# Side-chain requirements of an antibody Fv modelled against a Campylobacter helix-turn-helix protein

A surface that mixes exposed hydrophobic groups with charges of both signs poses a chemical problem: a binder must cover the former without leaving the latter stripped of water and unpaired. The site examined here, on a helix-turn-helix domain-containing protein from Campylobacter, was such a surface, formed mostly by β-strands.

Target sequence: MITKSQAKHSLELVASLLVKNGKVSFLEIFGEYGVRGLAQRIKELREIGFNIATFSVRGNCIYELIKAPKEHEKLIAQYRINLAKKRKIRKEFLSA

Starting antibody Fv: VH: EVTLKESGPALVKPTQTLTLTCTFSGFSLATDKVDAGWIRQPPGKALEWLANILSGDSKLYNPSLKNRLTISKDTSKNQVVLTMTNMDPVDTATYYCARVPKRNFDVWGQGTMVTVSS VL: DIQMTQSPSSLSASVGDRVTITCLASEDIKNNLAWYQQKPGKAPKLLIYAADTLQSGVPSRFSGSGSGTDYTLTISSLQPEDFATYYCQQVQTAPLTFGGGTKVEIK

Backbone model:
Amino acid sequence: MITKSQAKHSLELVASLLVKNGKVSFLEIFGEYGVRGLAQRIKELREIGFNIATFSVRGNCIYELIKAPKEHEKLIAQYRINLAKKRKIRKEFLSA
Amino acid sequence: EVTLKESGPALVKPTQTLTLTCTFSGFSLATDKVDAGWIRQPPGKALEWLANILSGDSKLYNPSLKNRLTISKDTSKNQVVLTMTNMDPVDTATYYCARVPKRNFDVWGQGTMVTVSS
Amino acid sequence: DIQMTQSPSSLSASVGDRVTITCLASEDIKNNLAWYQQKPGKAPKLLIYAADTLQSGVPSRFSGSGSGTDYTLTISSLQPEDFATYYCQQVQTAPLTFGGGTKVEIK
Repeated sequence: MITKSQAKHSLELVASLLVKNGKVSFLEIFGEYGVRGLAQRIKELREIGFNIATFSVRGNCIYELIKAPKEHEKLIAQYRINLAKKRKIRKEFLSA
Repeated sequence: EVTLKESGPALVKPTQTLTLTCTFSGFSLATDKVDAGWIRQPPGKALEWLANILSGDSKLYNPSLKNRLTISKDTSKNQVVLTMTNMDPVDTATYYCARVPKRNFDVWGQGTMVTVSS
Repeated sequence: DIQMTQSPSSLSASVGDRVTITCLASEDIKNNLAWYQQKPGKAPKLLIYAADTLQSGVPSRFSGSGSGTDYTLTISSLQPEDFATYYCQQVQTAPLTFGGGTKVEIK
């Protein structure tokens, strides 16, 4: 299960861990799943509508899910579609 | 059906250590994965957060009460304990314990008034 | 530490009035804000969490809104049982600070 999730996108993996476990930490996600940029993934999830609180314990940043938006899997999928559209538009602009 | 009750001394002398116990009924600290916390309110004043103990035994303390607080839990007694050292008359307050799912204080005890005076 | 500034500190209103209470955070709290109601001699009661989500059993006349640093509790039609003191609390990061409270009194 994690292998398929990991192969698709780290944003989906971080979201699934937050929903399943309630928390995700920098040391856990980097050490167990090889995910870089946890803070950026959390910023993206907040933009999508996740309520995520933060605290640090001995240099390990821990993120705690307070509330996920309704249909959060659909919202993540739409976010990725919109991001892909922005990348295409930017690439076309720069090559013009 | 979930209830919490604070217990401890009503009167404490300056410099003494306060120990407050919160007893949970209607759910189990051992099996229900939920955090607990303590809040106080001086007479006529605003609420002040003191400490949380997470279901995984991590602890969060109000840094303004630096090194005066200790929070622990005794799952065999279904209790959470707060210890506060070096009490002073300014610490006179009603002390509440609460159940804290995902940092929201959803069920509170009735509170216990603690007076600190000579 | 995140400071929470609540305004007004008190207000007088009549039954049926629309009441608005404001809470300002000293920095972005990512919508991680709760609202509580407290009646004299009683423990606080959770009304709203995650800025805009009603706690189970809370009447729909209570609503929360806002983002970033600016948050609002609204009571759409004040009822006799709503005369109380209201507190906001940020839960983004420790210390989990409360606002100073807003006392809502009968006019």

All structures and outcomes below were computed from a structural model and, although plausible, have not been confirmed by measurement. Binder residues are labelled HC (heavy chain) or LC (light chain) and numbered sequentially along each chain. Each mutant was made from, and compared with, the best design up to that point, termed the reference.

## HC Lys102Trp

HC Lys102, in CDR-H3, lay against target Ile66 in the starting design. Its replacement by tryptophan came out far behind in the prediction, and the mutant could not be placed reliably on the target. A rigid indole may not have fitted where the slender, flexible lysine did, although there were no dependable contacts to confirm this.

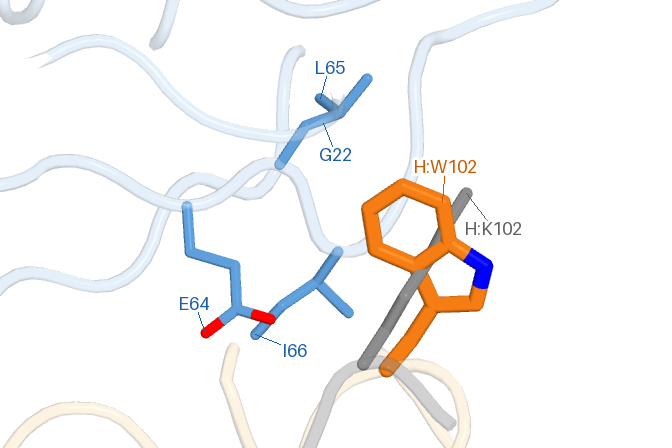
HC Lys102Trp laid onto the earlier design's pose, with the old side chain in gray, the new one in orange, and target Gly22, Glu64, Leu65 and Ile66 in blue. These views use one predicted model apiece and draw its polar contacts as dashes; the text goes by what most predictions agree on, which may be fewer bonds.

## LC Lys30Phe

In CDR-L1, LC Lys30 rested on target Arg46, bringing like charges together. The edit to phenylalanine was predicted to be beneficial, and the mutant became the reference. The ring kept the contact with Arg46, probably relieving the repulsion while offering a flat aromatic face, a favorable partner for a guanidinium group.

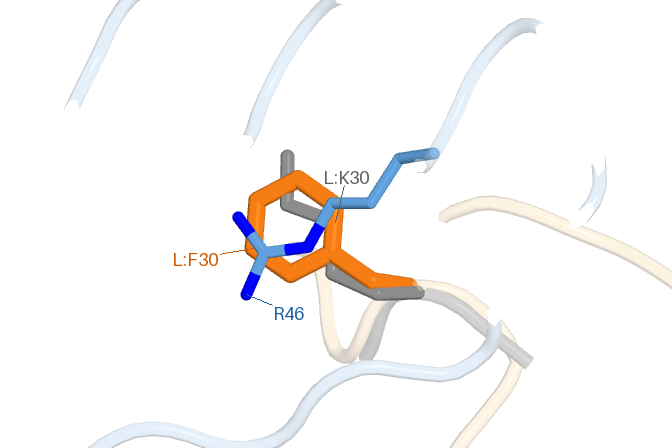
LC Lys30Phe beside target Arg46.

## LC Gln92His

LC Gln92, in CDR-L3, paired its backbone with that of target Thr54 and made a further hydrogen bond to the same residue. With histidine in its place, the mutant scored below the reference. Only the backbone pairing survived, suggesting that the shorter, stiffer side chain could not reproduce the polar interaction of glutamine.

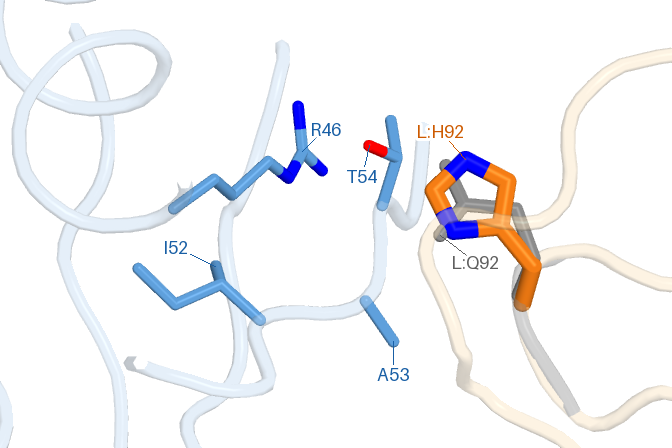
LC Gln92His with target Arg46, Ile52, Ala53 and Thr54.

## LC Ala50Leu

LC Ala50, in CDR-L2, sat against target Asn51 and Lys67. The leucine mutant was predicted to bind much more weakly and gave no trustworthy binding geometry. The space occupied by the alanine methyl group was plausibly too confined for a larger, branched side chain.

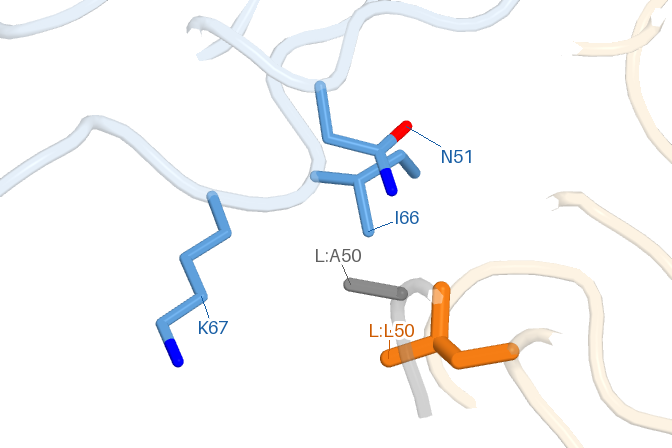
LC Ala50Leu near target Asn51, Ile66 and Lys67.

## LC Phe30Ile

Isoleucine was substituted for LC Phe30, the neighbor of target Arg46. This mutant scored far below the reference. Isoleucine still touched Arg46, and target Lys23 even gained a salt bridge with HC Asp35 and a contact with HC Leu54, so the contacts alone did not explain the loss. A reasonable inference was that hydrophobicity could not stand in for an aromatic face beside the arginine.

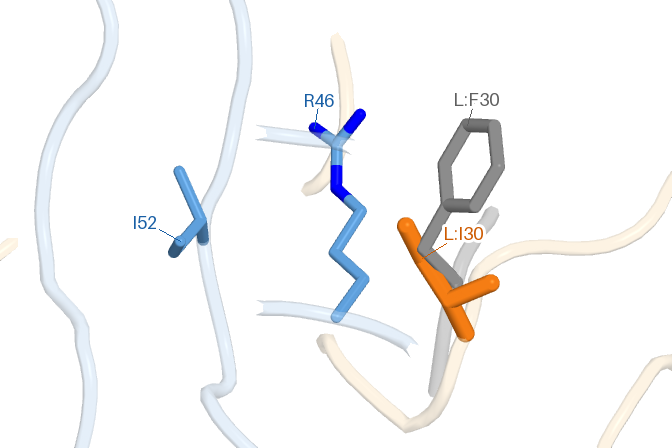
LC Phe30Ile with target Arg46 and Ile52.

## LC Ala50Ser

LC Ala50, adjoining target Asn51 and Lys67, was next changed to serine. The edit was predicted to be strongly deleterious, and the position of the Fv became uncertain. Since serine is only slightly larger than alanine, bulk alone was an unlikely explanation. Together with the leucine result, this suggested a snug site that also penalized burial of a hydroxyl group.

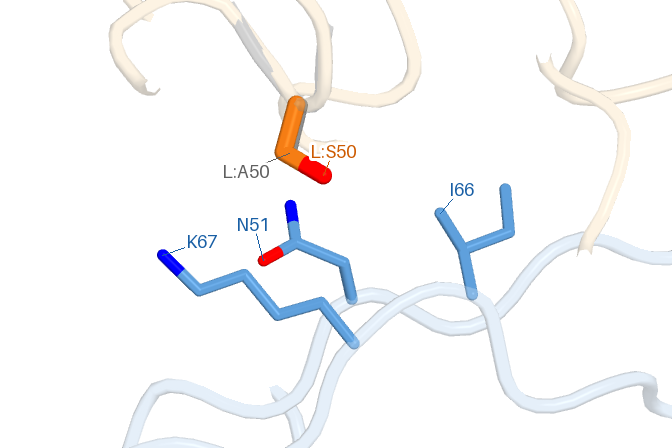
LC Ala50Ser superimposed on the earlier design's pose, with target Asn51, Ile66 and Lys67.

## HC Arg103Met

HC Arg103, in CDR-H3, lay across target Ala53, Thr54 and Phe55, hydrogen-bonded to the Thr54 backbone and formed a salt bridge with target Glu64. The methionine mutant came out ahead in the prediction and was adopted as the reference.

Methionine gave up those polar interactions and settled against target Phe55, Glu64 and Ile66. Elsewhere, target Lys23 gained a salt bridge with HC Asp35 and a hydrogen bond with HC Ser55, while LC Asn32 gained a hydrogen bond to target Asn51. A flexible, nonpolar chain probably suited this largely hydrophobic patch, where the arginine's salt bridge may not have repaid the cost of desolvation.

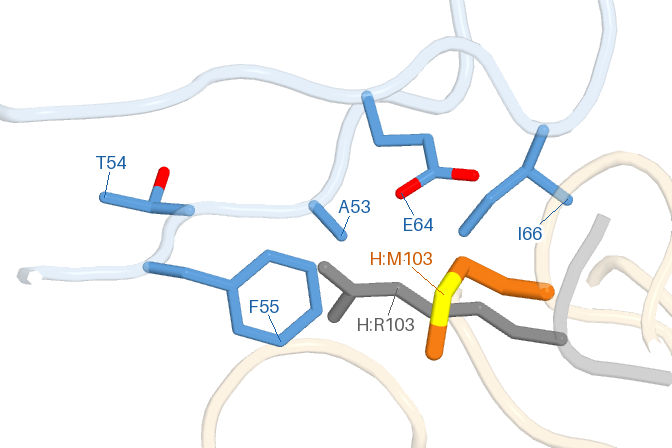
HC Arg103Met among target Ala53, Thr54, Phe55, Glu64 and Ile66.

## LC Pro95Ser

LC Pro95, in CDR-L3, made no persistent contact with the target. Changing it to serine was predicted to weaken binding. Serine made none either, so direct contacts offered no explanation. Proline may have acted indirectly, restraining the loop that presented LC Gln92 and LC Thr93 to the target.

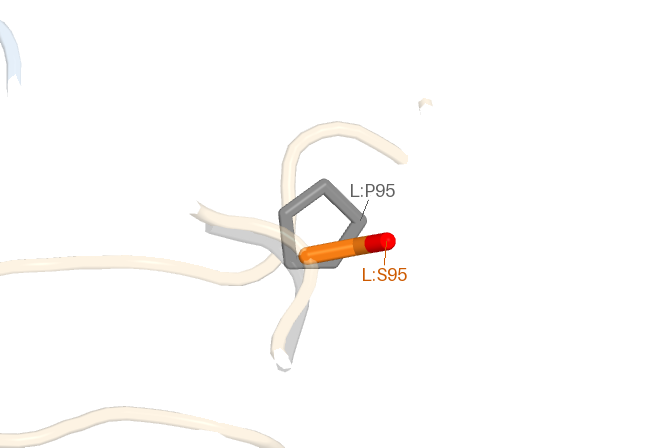
LC Pro95Ser, with no target residue near enough to be drawn.

## LC Thr53Phe

LC Thr53, in CDR-L2, both touched target Lys67 and hydrogen-bonded to it. Phenylalanine at this position came out behind in the prediction. The ring still met Lys67, but the hydrogen bond disappeared and LC Ala50 lost contact with target Asn51 and Lys67. Both the missing hydroxyl and the added bulk may have contributed.

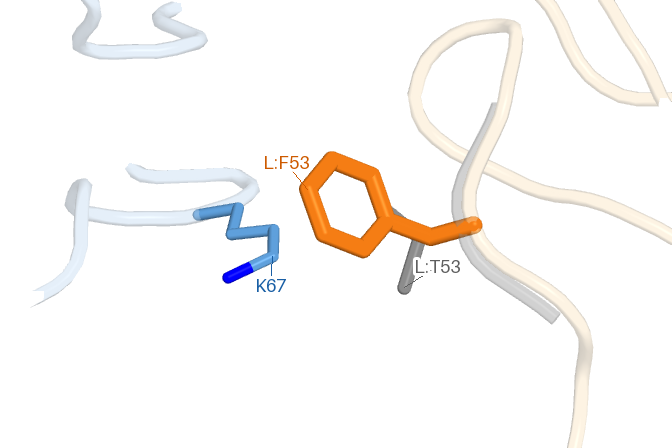
LC Thr53Phe beside target Lys67.

## LC Phe30Tyr

Exchanging LC Phe30 for tyrosine added a hydroxyl to the ring that met target Arg46. The edit was predicted to be neutral, and phenylalanine was retained. Tyrosine made the same contact, consistent with the aromatic ring being the useful feature and the hydroxyl mattering little.

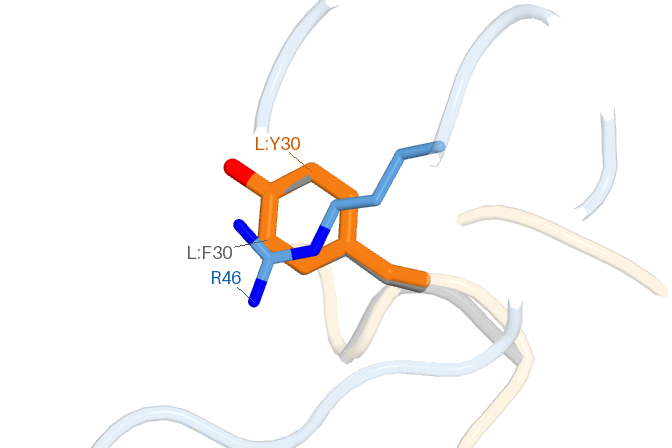
LC Phe30Tyr next to target Arg46.

## HC Ser58Asp + LC Ala94Phe

This mutant introduced aspartate at HC Ser58 in CDR-H2, which only grazed target Ile62, and phenylalanine at LC Ala94 in CDR-L3, which scarcely reached target Phe55. It was predicted to bind more tightly, and both edits were carried forward.

HC Asp58 lay against target Val57 and formed a salt bridge with target Arg58, while LC Phe94 engaged target Phe55. Contacts also appeared between HC Leu54 and target Phe55, HC Leu60 and target Val57, and HC Met103 and target Ala53. Target Lys23 lost its bonds to HC Asp35 and HC Ser55, and LC Leu96 parted from target Phe55. Charge pairing and fuller hydrophobic coverage were both plausible causes, but neither edit was tested alone.

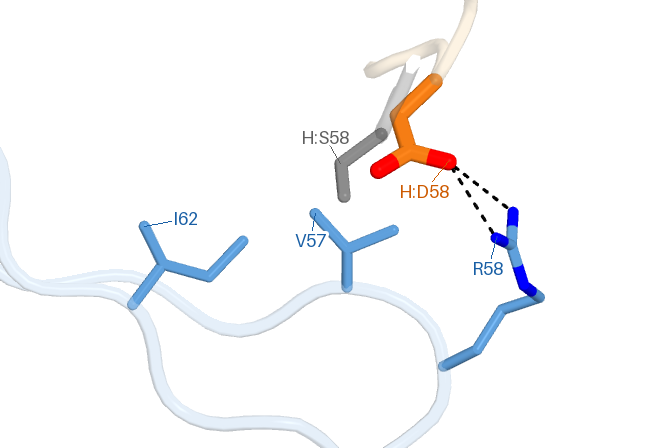
HC Ser58Asp with target Val57, Arg58 and Ile62.

## HC Leu60Phe + LC Thr53Ile

HC Leu60, which covered target Phe55 and Val57 from CDR-H2, was changed to phenylalanine, and LC Thr53, the hydrogen-bonding partner of target Lys67, to isoleucine. The pair scored below the reference. Both new side chains touched the same residues as before, but the hydrogen bond to Lys67 was lost, as were the contact of LC Ala50 with that lysine and the backbone hydrogen bond of LC Asn31 to target Asn51. The resemblance to LC Thr53Phe hinted at the missing hydroxyl, though the effects of the two edits could not be separated.

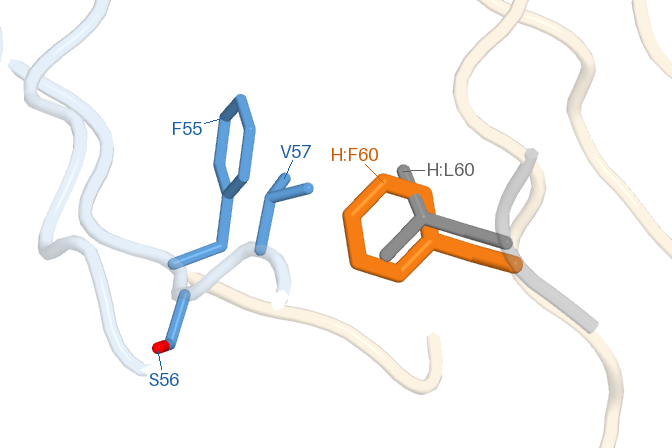
HC Leu60Phe alongside target Phe55, Ser56 and Val57.

## LC Val91Pro

LC Val91, in CDR-L3, made only glancing contact with target Ala53 and Ile66. The edit to proline was predicted to be deleterious. Proline came to rest on Ile66, while HC Met103 lost its contact with that residue. The new contact may thus have displaced a more useful one, or proline may have strained the loop backbone.

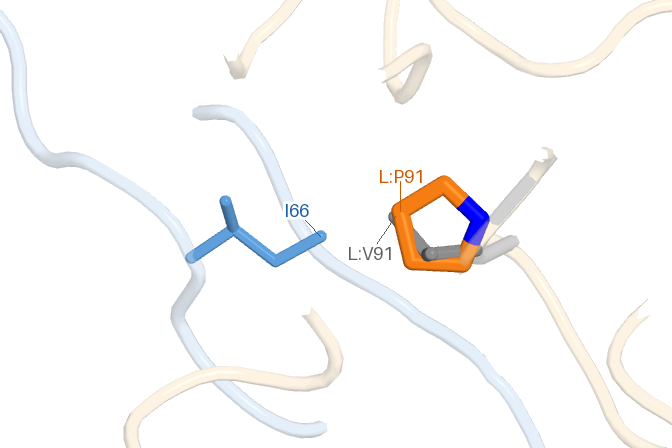
LC Val91Pro near target Ile66.

## LC Asn32Tyr

LC Asn32, in CDR-L1, hydrogen-bonded to target Asn51 and the backbone of target Ile52, and also touched target Ile66. With tyrosine there, the mutant fell far behind in the prediction, and no well-defined complex emerged. The compact amide probably matched the polar groups of the target strand in a way that a long phenolic side chain could not.

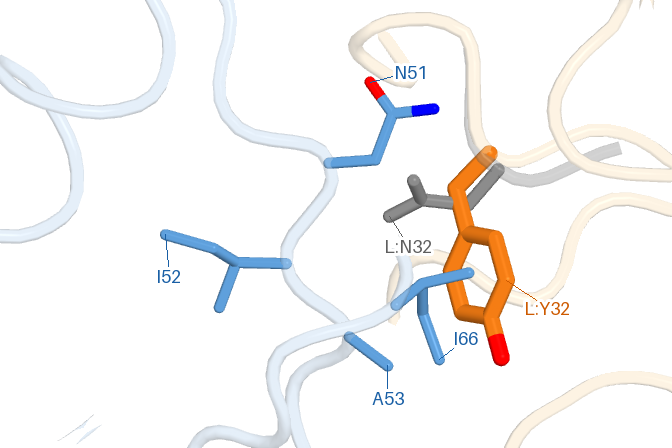
LC Asn32Tyr with target Asn51, Ile52, Ala53 and Ile66.

## HC Leu54Ile + HC Leu60Gly

Within CDR-H2, isoleucine replaced HC Leu54, which touched target Phe55, and glycine replaced HC Leu60, which spanned target Phe55 and Val57. Weaker binding was predicted. Isoleucine kept its contact, whereas glycine had no lasting one. HC Met103 also withdrew from target Ala53, and hydrogen bonds were lost between LC Asn31 and target Asn51 and between LC Gln92 and target Arg46. Reduced hydrophobic cover was a plausible cause, but the loss could not be assigned to either edit alone.

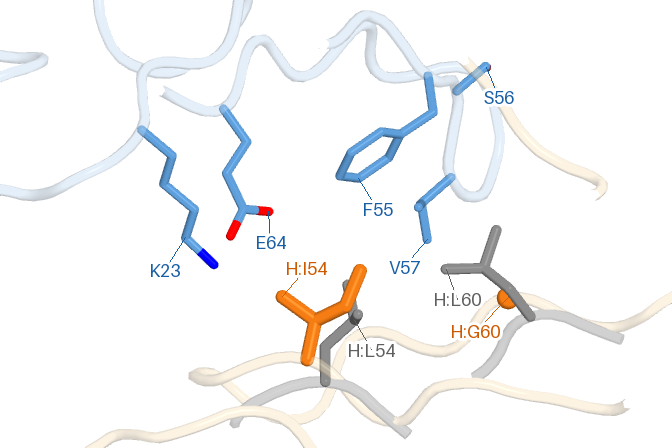
HC Leu54Ile + HC Leu60Gly with target Lys23, Phe55, Ser56, Val57 and Glu64.

## HC Met103Tyr

HC Met103 now contacted target Ala53, Phe55, Glu64 and Ile66. The tyrosine mutant scored far below the reference. Tyrosine kept Phe55 and Glu64, hydrogen-bonding to the latter, but lost Ala53 and Ile66. Although LC Gln92 gained a hydrogen bond to target Thr54, HC Leu54 separated from target Phe55, and LC Asn32 from target Asn51 and Ile66. The rigid ring apparently disturbed its surroundings more than the new hydrogen bonds could offset.

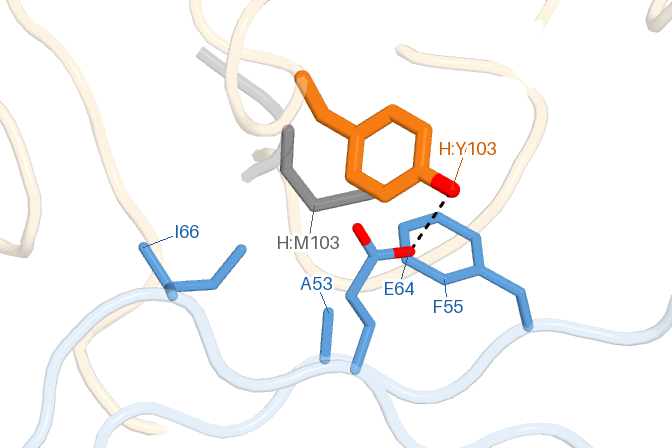
HC Met103Tyr among target Ala53, Phe55, Glu64 and Ile66.

## HC Met103Leu

Leucine was also placed at HC Met103, over the same patch of target Ala53, Phe55, Glu64 and Ile66. The mutant came out about level in the prediction, and methionine was kept. Leucine touched only Glu64 and Ile66, and HC Leu54 lost contact with target Phe55. Aliphatic character and moderate size therefore seemed to matter more than the exact set of contacts.

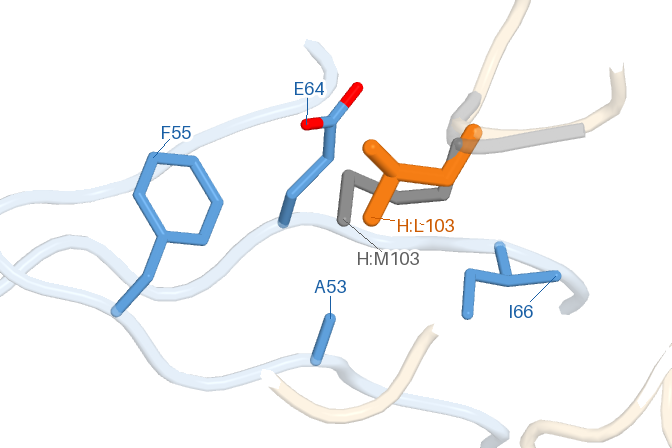
HC Met103Leu with target Ala53, Phe55, Glu64 and Ile66.

## LC Asn31Ser

LC Asn31, in CDR-L1, hydrogen-bonded through its backbone to target Asn51. The edit to serine was predicted to be neutral and was not carried forward. The bond persisted, presumably because a main-chain interaction depended little on which small polar side chain was present.

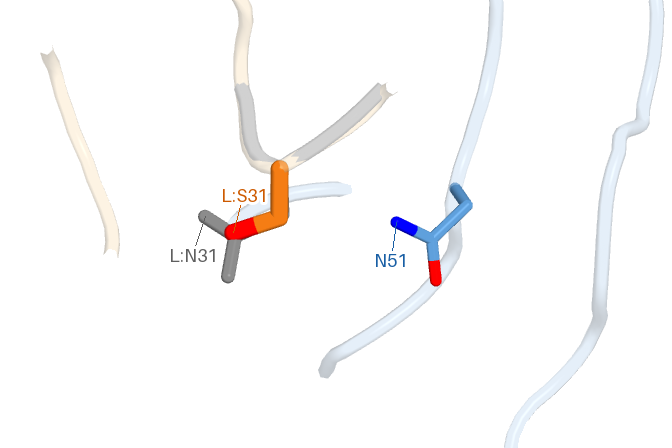
LC Asn31Ser beside target Asn51.

## The resulting design

The best design overall was HC Ser58Asp + HC Arg103Met + LC Lys30Phe + LC Ala94Phe. It came out far ahead of the starting Fv in the prediction, and its interface was modelled with confidence.

Final sequence: VH: EVTLKESGPALVKPTQTLTLTCTFSGFSLATDKVDAGWIRQPPGKALEWLANILSGDDKLYNPSLKNRLTISKDTSKNQVVLTMTNMDPVDTATYYCARVPKMNFDVWGQGTMVTVSS VL: DIQMTQSPSSLSASVGDRVTITCLASEDIFNNLAWYQQKPGKAPKLLIYAADTLQSGVPSRFSGSGSGTDYTLTISSLQPEDFATYYCQQVQTFPLTFGGGTKVEIK

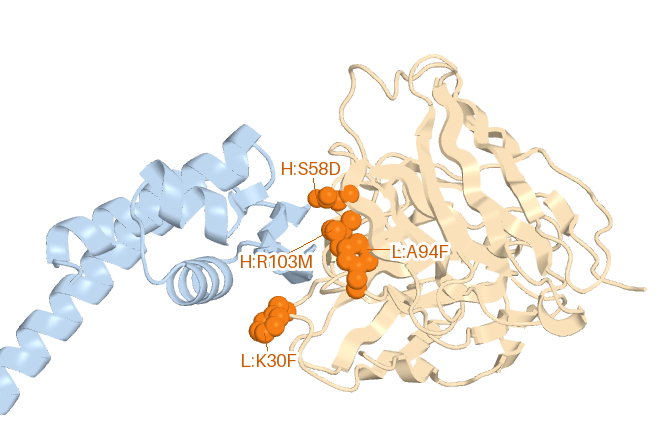
The whole final complex, with the target in pale blue, the binder in pale orange and the side chains that differ from the start as orange spheres.

## What the predictions favored at this site

Over target Ala53, Phe55, Val57 and Ile66, the predictions favored nonpolar cover. Methionine or leucine suited HC 103, while HC Leu54, HC Leu60 and LC Phe94 surrounded target Phe55 in the best design. Among the target's charged residues, Arg46 was best met by phenylalanine or tyrosine at LC 30, and Lys67 by the hydrogen-bonding LC Thr53. HC Asp58 paired with target Arg58, although its benefit was seen only together with LC Phe94.

Along the target strand from Asn51 to Thr54, the predictions favored preserving the hydrogen bonds of the light chain, particularly with asparagine at LC 32 and glutamine at LC 92. LC Thr93 also took part, and LC 31, which bonded through its backbone, tolerated serine. HC Lys102, LC Ala50, LC Val91 and LC Pro95 were each preferred to the alternatives tried.

The choices to avoid, judged by the largest predicted penalties, were bulky aromatic rings at HC 102, HC 103 and LC 32, a larger or polar residue at LC 50, and isoleucine in place of the ring at LC 30. Added salt bridges or hydrogen bonds did not rescue a mutant whose side chain otherwise appeared poorly matched to its site.